# Mutations in a nanobody against a Lactobacillales cupin

The target was a Cupin 2 conserved barrel domain-containing protein from Lactobacillales.

Target sequence: MKLNLPELVNYHNQQIASRSLAKKLGITAQMLVYALDEGESISQESSSQVKLIEVLEGDLAVELADNTKETLSALDLLTIPAGQKHGLMALTRCKFLQLEL

Starting nanobody, numbered sequentially: QVQLQESGGGLVQAGGSLRLSCAASGSIDSDDKMGWYRQAPGKEREFVAAIMGGGLTAYRDSVKGRFTISRDNAKNTVYLQMNSLKPEDTAVYYCAAAVYVSGEYYYYWGQGTQVTVSS

Structure prediction before any mutation:
Amino acid sequence: MKLNLPELVNYHNQQIASRSLAKKLGITAQMLVYALDEGESISQESSSQVKLIEVLEGDLAVELADNTKETLSALDLLTIPAGQKHGLMALTRCKFLQLEL
Amino acid sequence: QVQLQESGGGLVQAGGSLRLSCAASGSIDSDDKMGWYRQAPGKEREFVAAIMGGGLTAYRDSVKGRFTISRDNAKNTVYLQMNSLKPEDTAVYYCAAAVYVSGEYYYYWGQGTQVTVSS
């Protein structure tokens, strides 16, 4: 199966859209594609699994533990260790892939 | 339940400054995003600025360098310092608080405060 990841989700004003791919792909890992409008955010959370975030387009800021910050652009990949709190904010409209392993 | 109360709007001449405040009450976490949106007559509501609990900020391009968002987590209050105001900044400014976790959106909006910039 071939997928174009950015085409799976659309931008909407003042909204976050997501699409889960695990069942469709027959995989056990959680895999999502997100589209965030400018300034939208995902609240601080942690995962029991390692999280991978790969930006597909636009600019995404990540707020890490102890308020360390990273900015990701297209094709940047970030790994977040299991148990580490993090939050996300779109600096521009952006789409990203999220995997939990 | 979250309630948001804006203050600090008014009439100002172009080039002037205003500081908006938004006090949040109710079940809001200091980690939640707060921000400002604005709506001019006949236009869609647009993003202005946002801040996360750890201080990460984002701004609409047209206000960068002129507007500064800040937050006092102890007071659950967010501020928007607006400098070098232009007539195109005229709008009703809305405070917002938002939580997005596990695909669930929780958005809360204030009633709005009018900002009018005269030339």

All structures were modelled, so every effect on binding is a prediction rather than a measurement.

## Thr57Arg

Following Thr57Arg, predicted binding to the target was greatly reduced. In the starting design, CDR2 residue Thr57 only grazed target Met89 and Leu91, and the mutant could not be placed reliably. A long, charged side chain may have been a poor neighbour for these hydrophobic residues, although such light contact did not explain so large a loss.

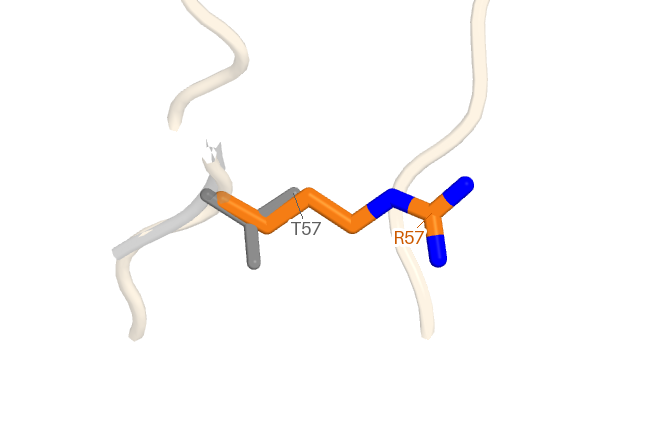
Thr57Arg overlaid on the parent's pose, with the old side chain gray and the new one orange; target residues, blue in other close-ups, are too distant to appear. Only one of the repeated predictions is pictured each time, with dashes for its possible hydrogen bonds; the discussion ignores those that don't recur across predictions.

## Lys33Tyr

With Lys33Tyr in place, the binder was predicted to fall far short of the parent. Lys33 in CDR1 had formed a salt bridge with target Glu40, hydrogen-bonded to the Gly39 backbone and rested against Ser41. The mutant had no dependable pose, plausibly because a neutral ring could not replace an ammonium group beside an acidic residue.

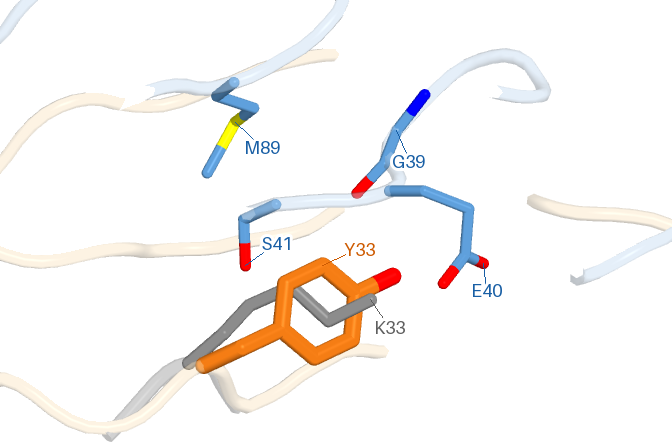
Lys33Tyr overlaid on the parent's pose, with target Gly39, Glu40, Ser41 and Met89.

## Tyr107Glu

Modelled binding under Tyr107Glu was severely impaired. Tyr107 in CDR3 had lain against target Glu40 and hydrogen-bonded to it. Glutamate removed the ring and probably set one negative charge against another, which could explain why no convincing complex emerged.

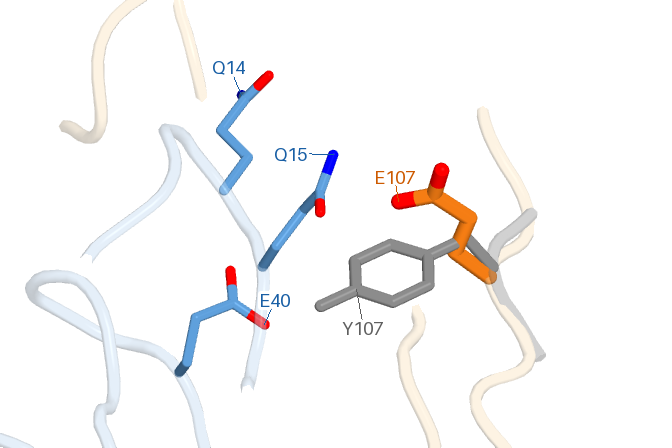
Tyr107Glu with target Gln14, Gln15 and Glu40.

## Lys33Thr and Tyr105Leu

Relative to the parent, Lys33Thr with Tyr105Leu made the predicted interaction much weaker. Threonine could not supply the lysine's salt bridge to target Glu40, and leucine replaced a CDR3 ring that had leaned on target Ile16. The binder's placement became uncertain, and the effects of the mutations could not be separated.

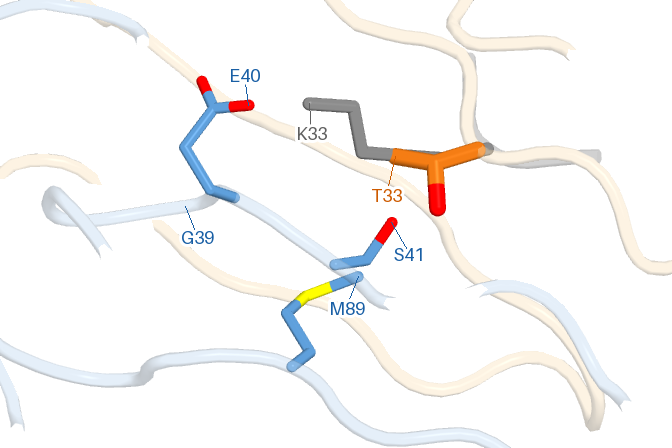
Lys33Thr overlaid on the parent's pose, with target Gly39, Glu40, Ser41 and Met89.

## Lys33Asn and Tyr100Ala

When Lys33Asn and Tyr100Ala were applied, computed binding went down sharply. The pair removed the charge facing target Glu40 and the CDR3 ring touching target Ile42. Either loss might have accounted for the lack of a reliable pose.

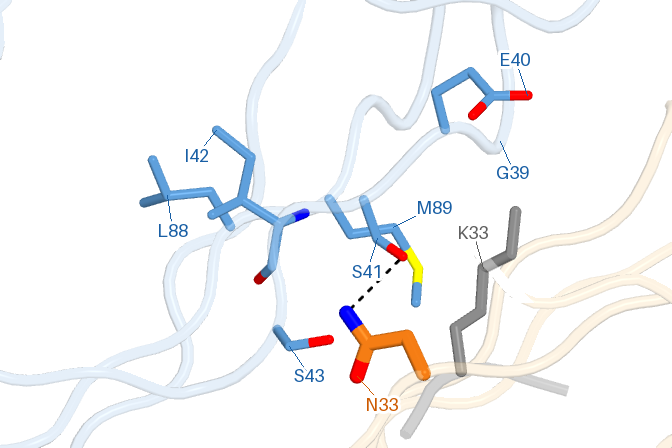
Lys33Asn with target Gly39 through Ser43, Leu88 and Met89.

## Tyr100Leu

Following Tyr100Leu, predicted binding was much reduced. Leucine might have seemed a reasonable partner for target Ile42, which the tyrosine had touched, yet the mutant found no well-defined position. Hydrophobic character alone was apparently insufficient, and the tyrosine's reach, flat shape or hydroxyl may have mattered.

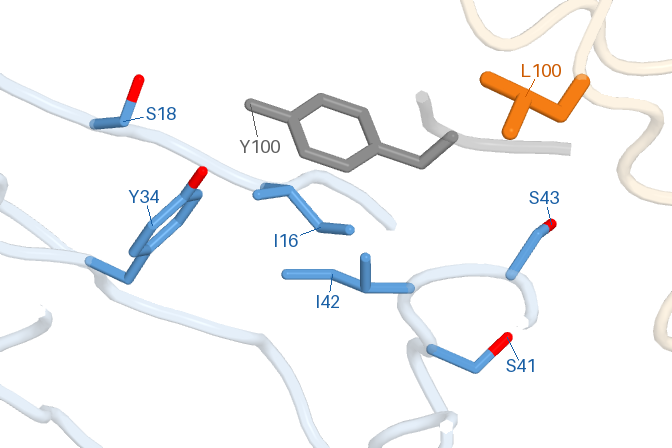
Tyr100Leu overlaid on the parent's pose, with target residues including Ile16, Tyr34, Ile42 and Ser43.

## Tyr107Phe

With Tyr107Phe in place, the binder was predicted to underperform the parent by a wide margin. Phenylalanine kept the ring but lacked the hydroxyl, and the complex could no longer be modelled with confidence. Together with Tyr107Glu, this suggested that target Glu40 needed a hydrogen-bond donor here.

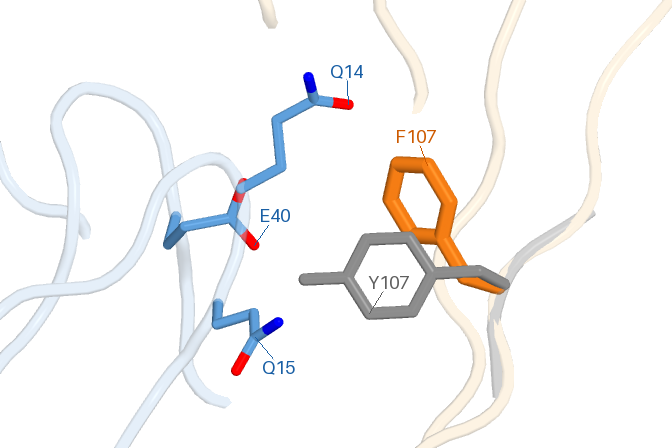
Tyr107Phe overlaid on the parent's pose, with target Gln14, Gln15 and Glu40.

## Asp31Gln and Gly55Val

Predicted binding under Asp31Gln and Gly55Val was greatly improved, and this design became the parent. In CDR2, Val55 kept the glycine's backbone hydrogen bond to target Glu63 and added packing against Glu63, Asn67 and Lys69. The carbon stems of such polar residues can accommodate a small hydrophobic group.

In CDR1, position 31 gave up a salt bridge to target Lys85 and only brushed Ser43 and Gln44. Binder Met52 also lost its packing with target Met89, and binder Leu56 its backbone hydrogen bond to target Glu63. The valine's packing was a plausible benefit, but this comparison could not assign the credit.

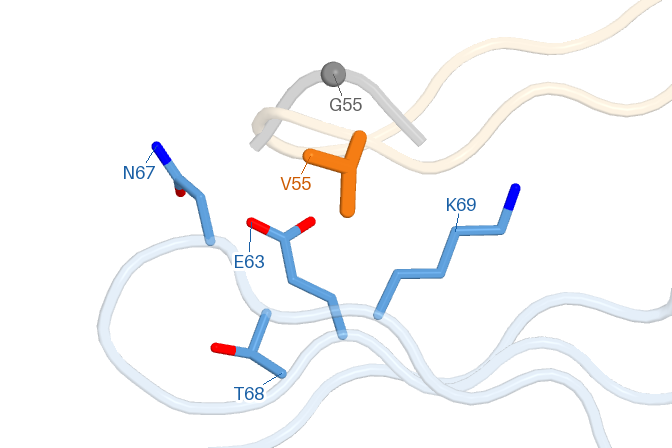
Gly55Val with target Glu63, Asn67, Thr68 and Lys69.

## Gly53Asn and Thr57Val

Relative to the new parent, Gly53Asn with Thr57Val made the modelled interaction far weaker. Asn53 packed against and hydrogen-bonded to target Glu63, which the glycine had scarcely reached, while Val57 stayed at the fringe of target Met89 and Leu91. Binder Ala50 and Tyr105 gained contact with target Gly39 and Gln15, respectively. However, binder Gly54 lost its backbone hydrogen bond to target Glu63, so a disturbed CDR2 turn may have outweighed the additions.

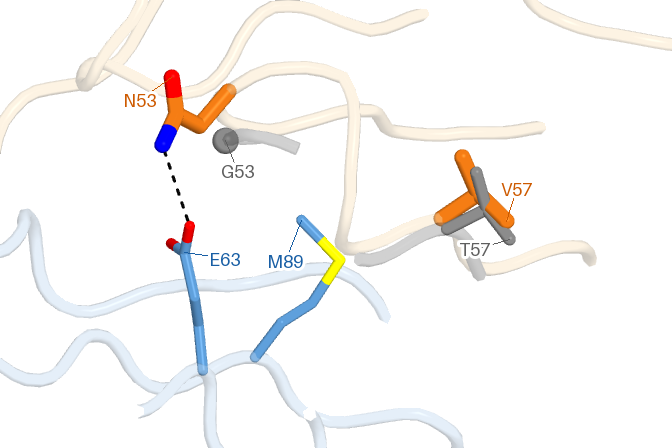
Gly53Asn and Thr57Val with target Glu63 and Met89.

## Lys33Asn

When Lys33Asn was applied alone, predicted binding dropped steeply. The parent's lysine had bonded to target Glu40 and the Gly39 backbone while lying against Ser41 and Met89. Short, neutral asparagine left no trustworthy pose, supporting the inference that this position needed lysine's charge and reach.

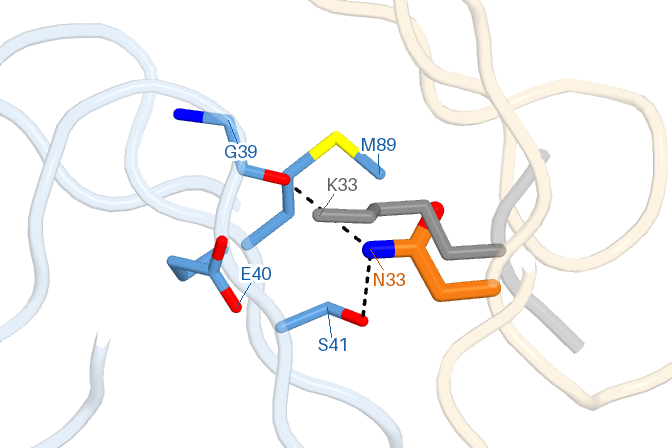
Lys33Asn with target Gly39, Glu40, Ser41 and Met89.

## Ala50Met and Val55Gly

Following Ala50Met and Val55Gly, computed binding was heavily reduced. Binder Ala50 already sat against target Met89, so methionine may have crowded that spot, while glycine removed the side chain touching target Glu63, Asn67 and Lys69. The mutant's pose was too uncertain to distinguish these explanations.

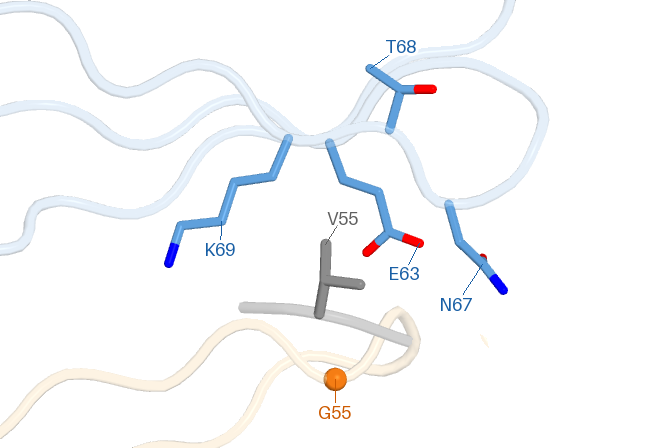
Val55Gly overlaid on the parent's pose, with target Glu63, Asn67, Thr68 and Lys69.

## Met52Gln

With Met52Gln in place, the binder was predicted to outperform the parent, and the mutation was carried forward. In CDR2, methionine had packed against target Ser41, Ile42 and Gly87. Glutamine instead hydrogen-bonded to Ser41 and the Ile42 backbone, suggesting that an amide of similar length better suited this strand's available polar groups. Elsewhere, binder Gln31 gained a backbone-to-backbone hydrogen bond with target Gln44, and binder Lys33 lost its packing with target Met89.

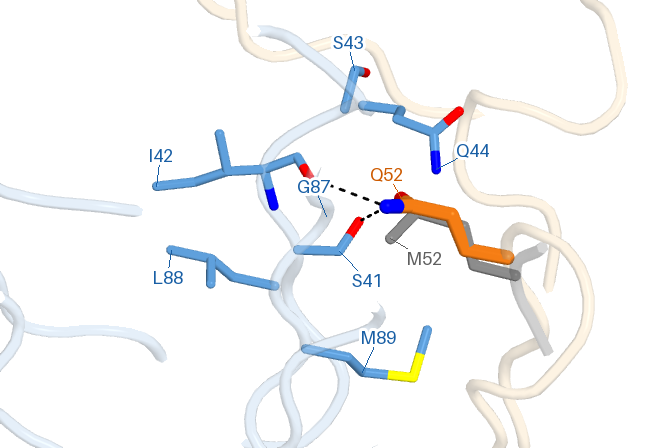
Met52Gln with target Ser41 through Gln44 and Gly87 through Met89.

## Val99Gln

Predicted binding under Val99Gln was essentially preserved, and the parent was retained. Both side chains at this CDR3 position only skimmed target Ser43. Hydrogen bonds from binder Gln31 to target Gln44 and from binder Glu44 to target Asn13 disappeared, apparently at little cost.

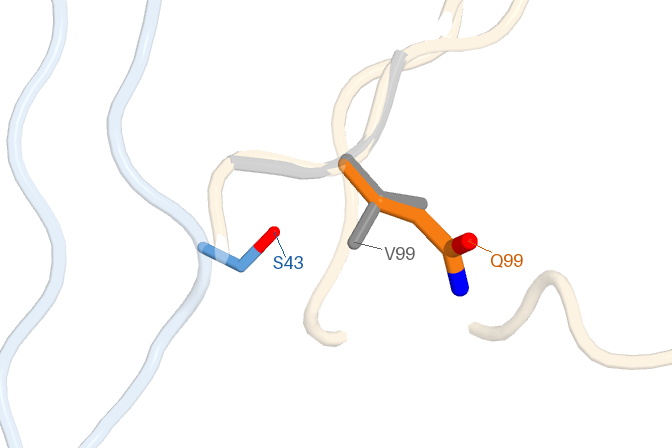
Val99Gln with target Ser43.

## Ala98Arg

Relative to the parent, Ala98Arg made the predicted interaction stronger, and the mutation was kept. Alanine had hardly reached target Ser43, whereas arginine extended from CDR3 to hydrogen-bond with Ser41, its backbone and Ser43. Its length and donor-rich tip seemed well matched to these oxygen atoms.

Binder Tyr100 and Tyr105 also settled against target Ser43, with Tyr105 bonding to its backbone. These gains apparently outweighed the loss of binder Gln31's backbone bond to target Gln44, binder Asp32's hydrogen bond to target Ser43 and binder Lys33's packing with target Ser41.

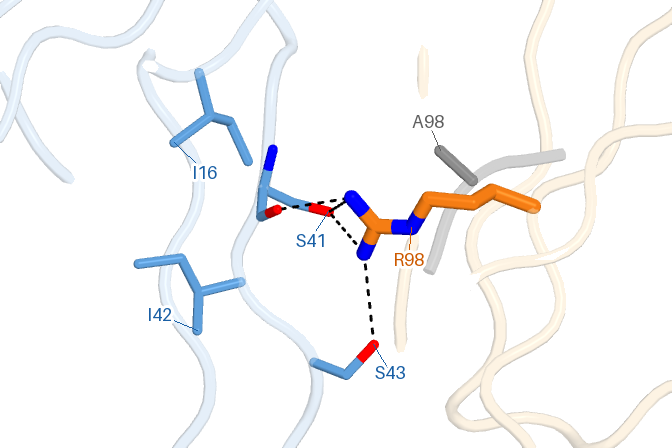
Ala98Arg with target Ile16, Ser41, Ile42 and Ser43.

## Val55Gly

When Val55Gly was applied alone, modelled binding went down substantially. Glycine made only glancing contact with target Glu63 and Lys69, losing the valine's packing and backbone hydrogen bond. Binder Leu56 also lost contact with target Val62 and Gly87, and binder Arg45 lost its backbone bond to target Gln14. New contacts, including a salt bridge from binder Arg98 to target Glu40, did not compensate. This reversion isolated the valine's value, which probably included steadying the neighbouring loop.

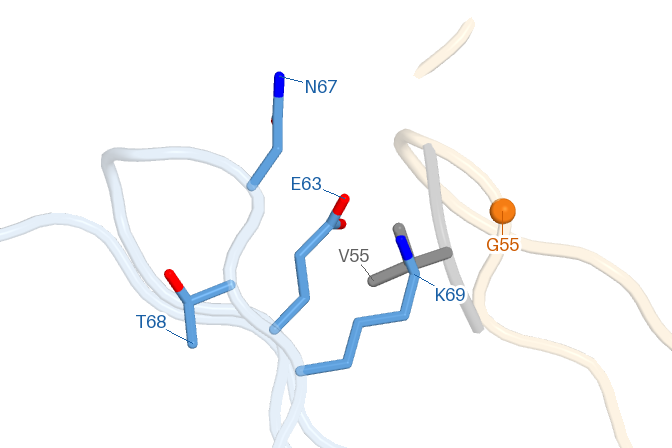
Val55Gly with target Glu63, Asn67, Thr68 and Lys69.

## Ala58Val and Tyr105Phe

Following Ala58Val and Tyr105Phe, predicted binding was sharply reduced. Binder Ala58 had fitted against target Met89 and Leu91, where a branched residue may have been too bulky. Phenylalanine lacked the hydroxyl for Tyr105's bond to the backbone of target Ser43. No reliable complex was obtained, and either mutation could have been responsible.

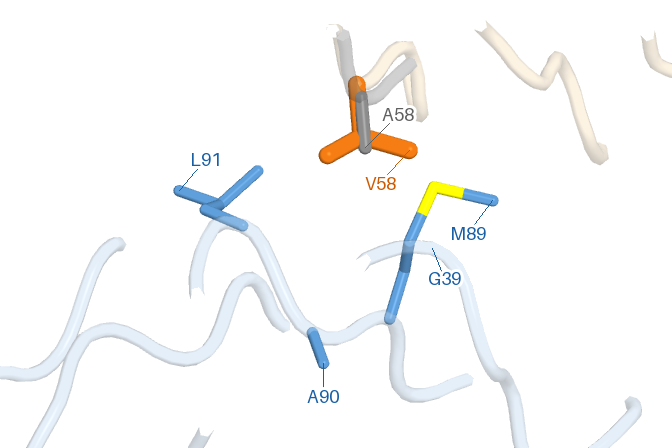
Ala58Val with target Gly39, Met89, Ala90 and Leu91.

## Asp29Ser

With Asp29Ser in place, the binder roughly matched the parent in predicted binding, and the mutation was not kept. Neither residue at this CDR1 position made lasting contact with the target, which probably explained why removing the charge mattered so little.

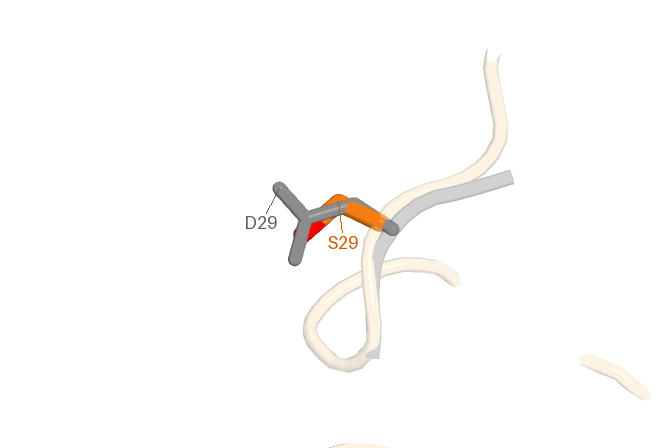
Asp29Ser, with no target residue near enough to be drawn.

## Gly53Glu and Thr57Val

Computed binding under Gly53Glu and Thr57Val was severely impaired. Gly53 had lightly touched target Glu63, as Thr57 had Met89 and Leu91, and the mutant had no credible pose. Repulsion from Glu63 was possible, but neutral Asn53 had also fared poorly, so a need for glycine would better fit both results. Both designs also carried Thr57Val, which remained an alternative cause.

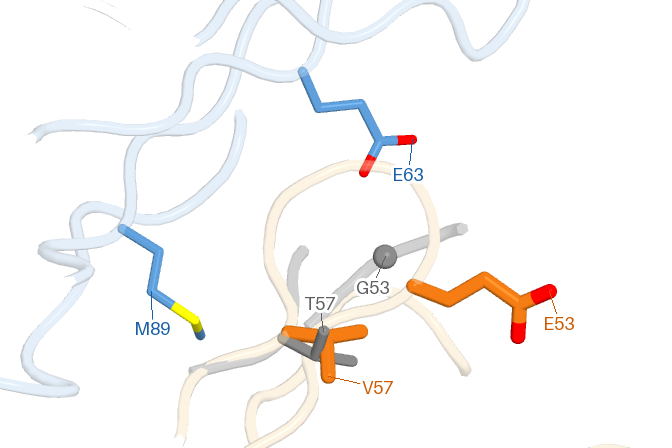
Gly53Glu and Thr57Val overlaid on the parent's pose, with target Glu63 and Met89.

## Asp31Gln, Met52Gln, Gly55Val and Ala98Arg together

The best design carried these four mutations. It was predicted to bind far better than the starting nanobody, and its interface was modelled with confidence.

Final sequence: QVQLQESGGGLVQAGGSLRLSCAASGSIDSQDKMGWYRQAPGKEREFVAAIQGGVLTAYRDSVKGRFTISRDNAKNTVYLQMNSLKPEDTAVYYCAARVYVSGEYYYYWGQGTQVTVSS

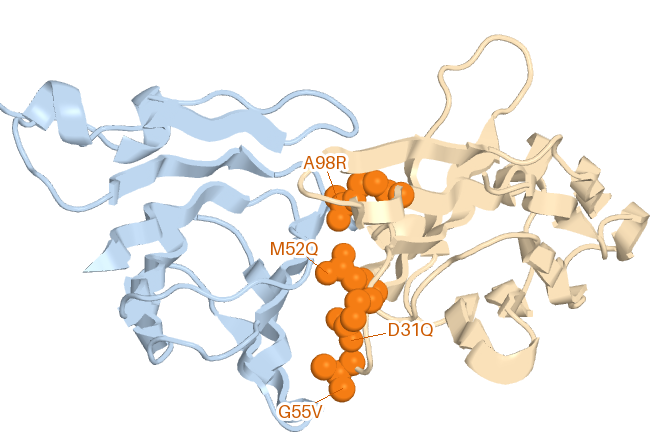
The final complex, with the target pale blue, the binder pale orange and the side chains that differ from the start as orange spheres.

## What the target wanted from a binder

Along target Gly39 to Gln44, the predictions favored polar partners: a positive Lys33 and the Tyr107 hydroxyl for Glu40, and long hydrogen-bond donors, Gln52 and Arg98, for Ser41 to Ser43. Tyrosine was preferred at binder position 100, although both it and Tyr107 were tested only in the starting design, and Tyr107 was not among the final model's main contacts. Binder Gln31 and Tyr105 also bonded to this stretch, but neither was mutated alone.

Elsewhere, the predictions favored compact hydrophobic packing, most clearly binder Val55 against target Glu63, Asn67 and Lys69. Binder Ala50, Leu56 and Ala58 covered the patch around target Met89, while the backbone of binder Gly54 and Val55 bonded to target Glu63. In the framework, Tyr37 and Arg45 met target Gln14, and Phe47 met target Glu38 and Gly39.

The predictions argued against neutral replacements for Lys33, removal of the Tyr107 hydroxyl, leucine at 100, glycine at 55 and arginine at 57. Larger side chains at binder positions 50, 53 and 58 also looked risky, though that evidence came only from paired mutations.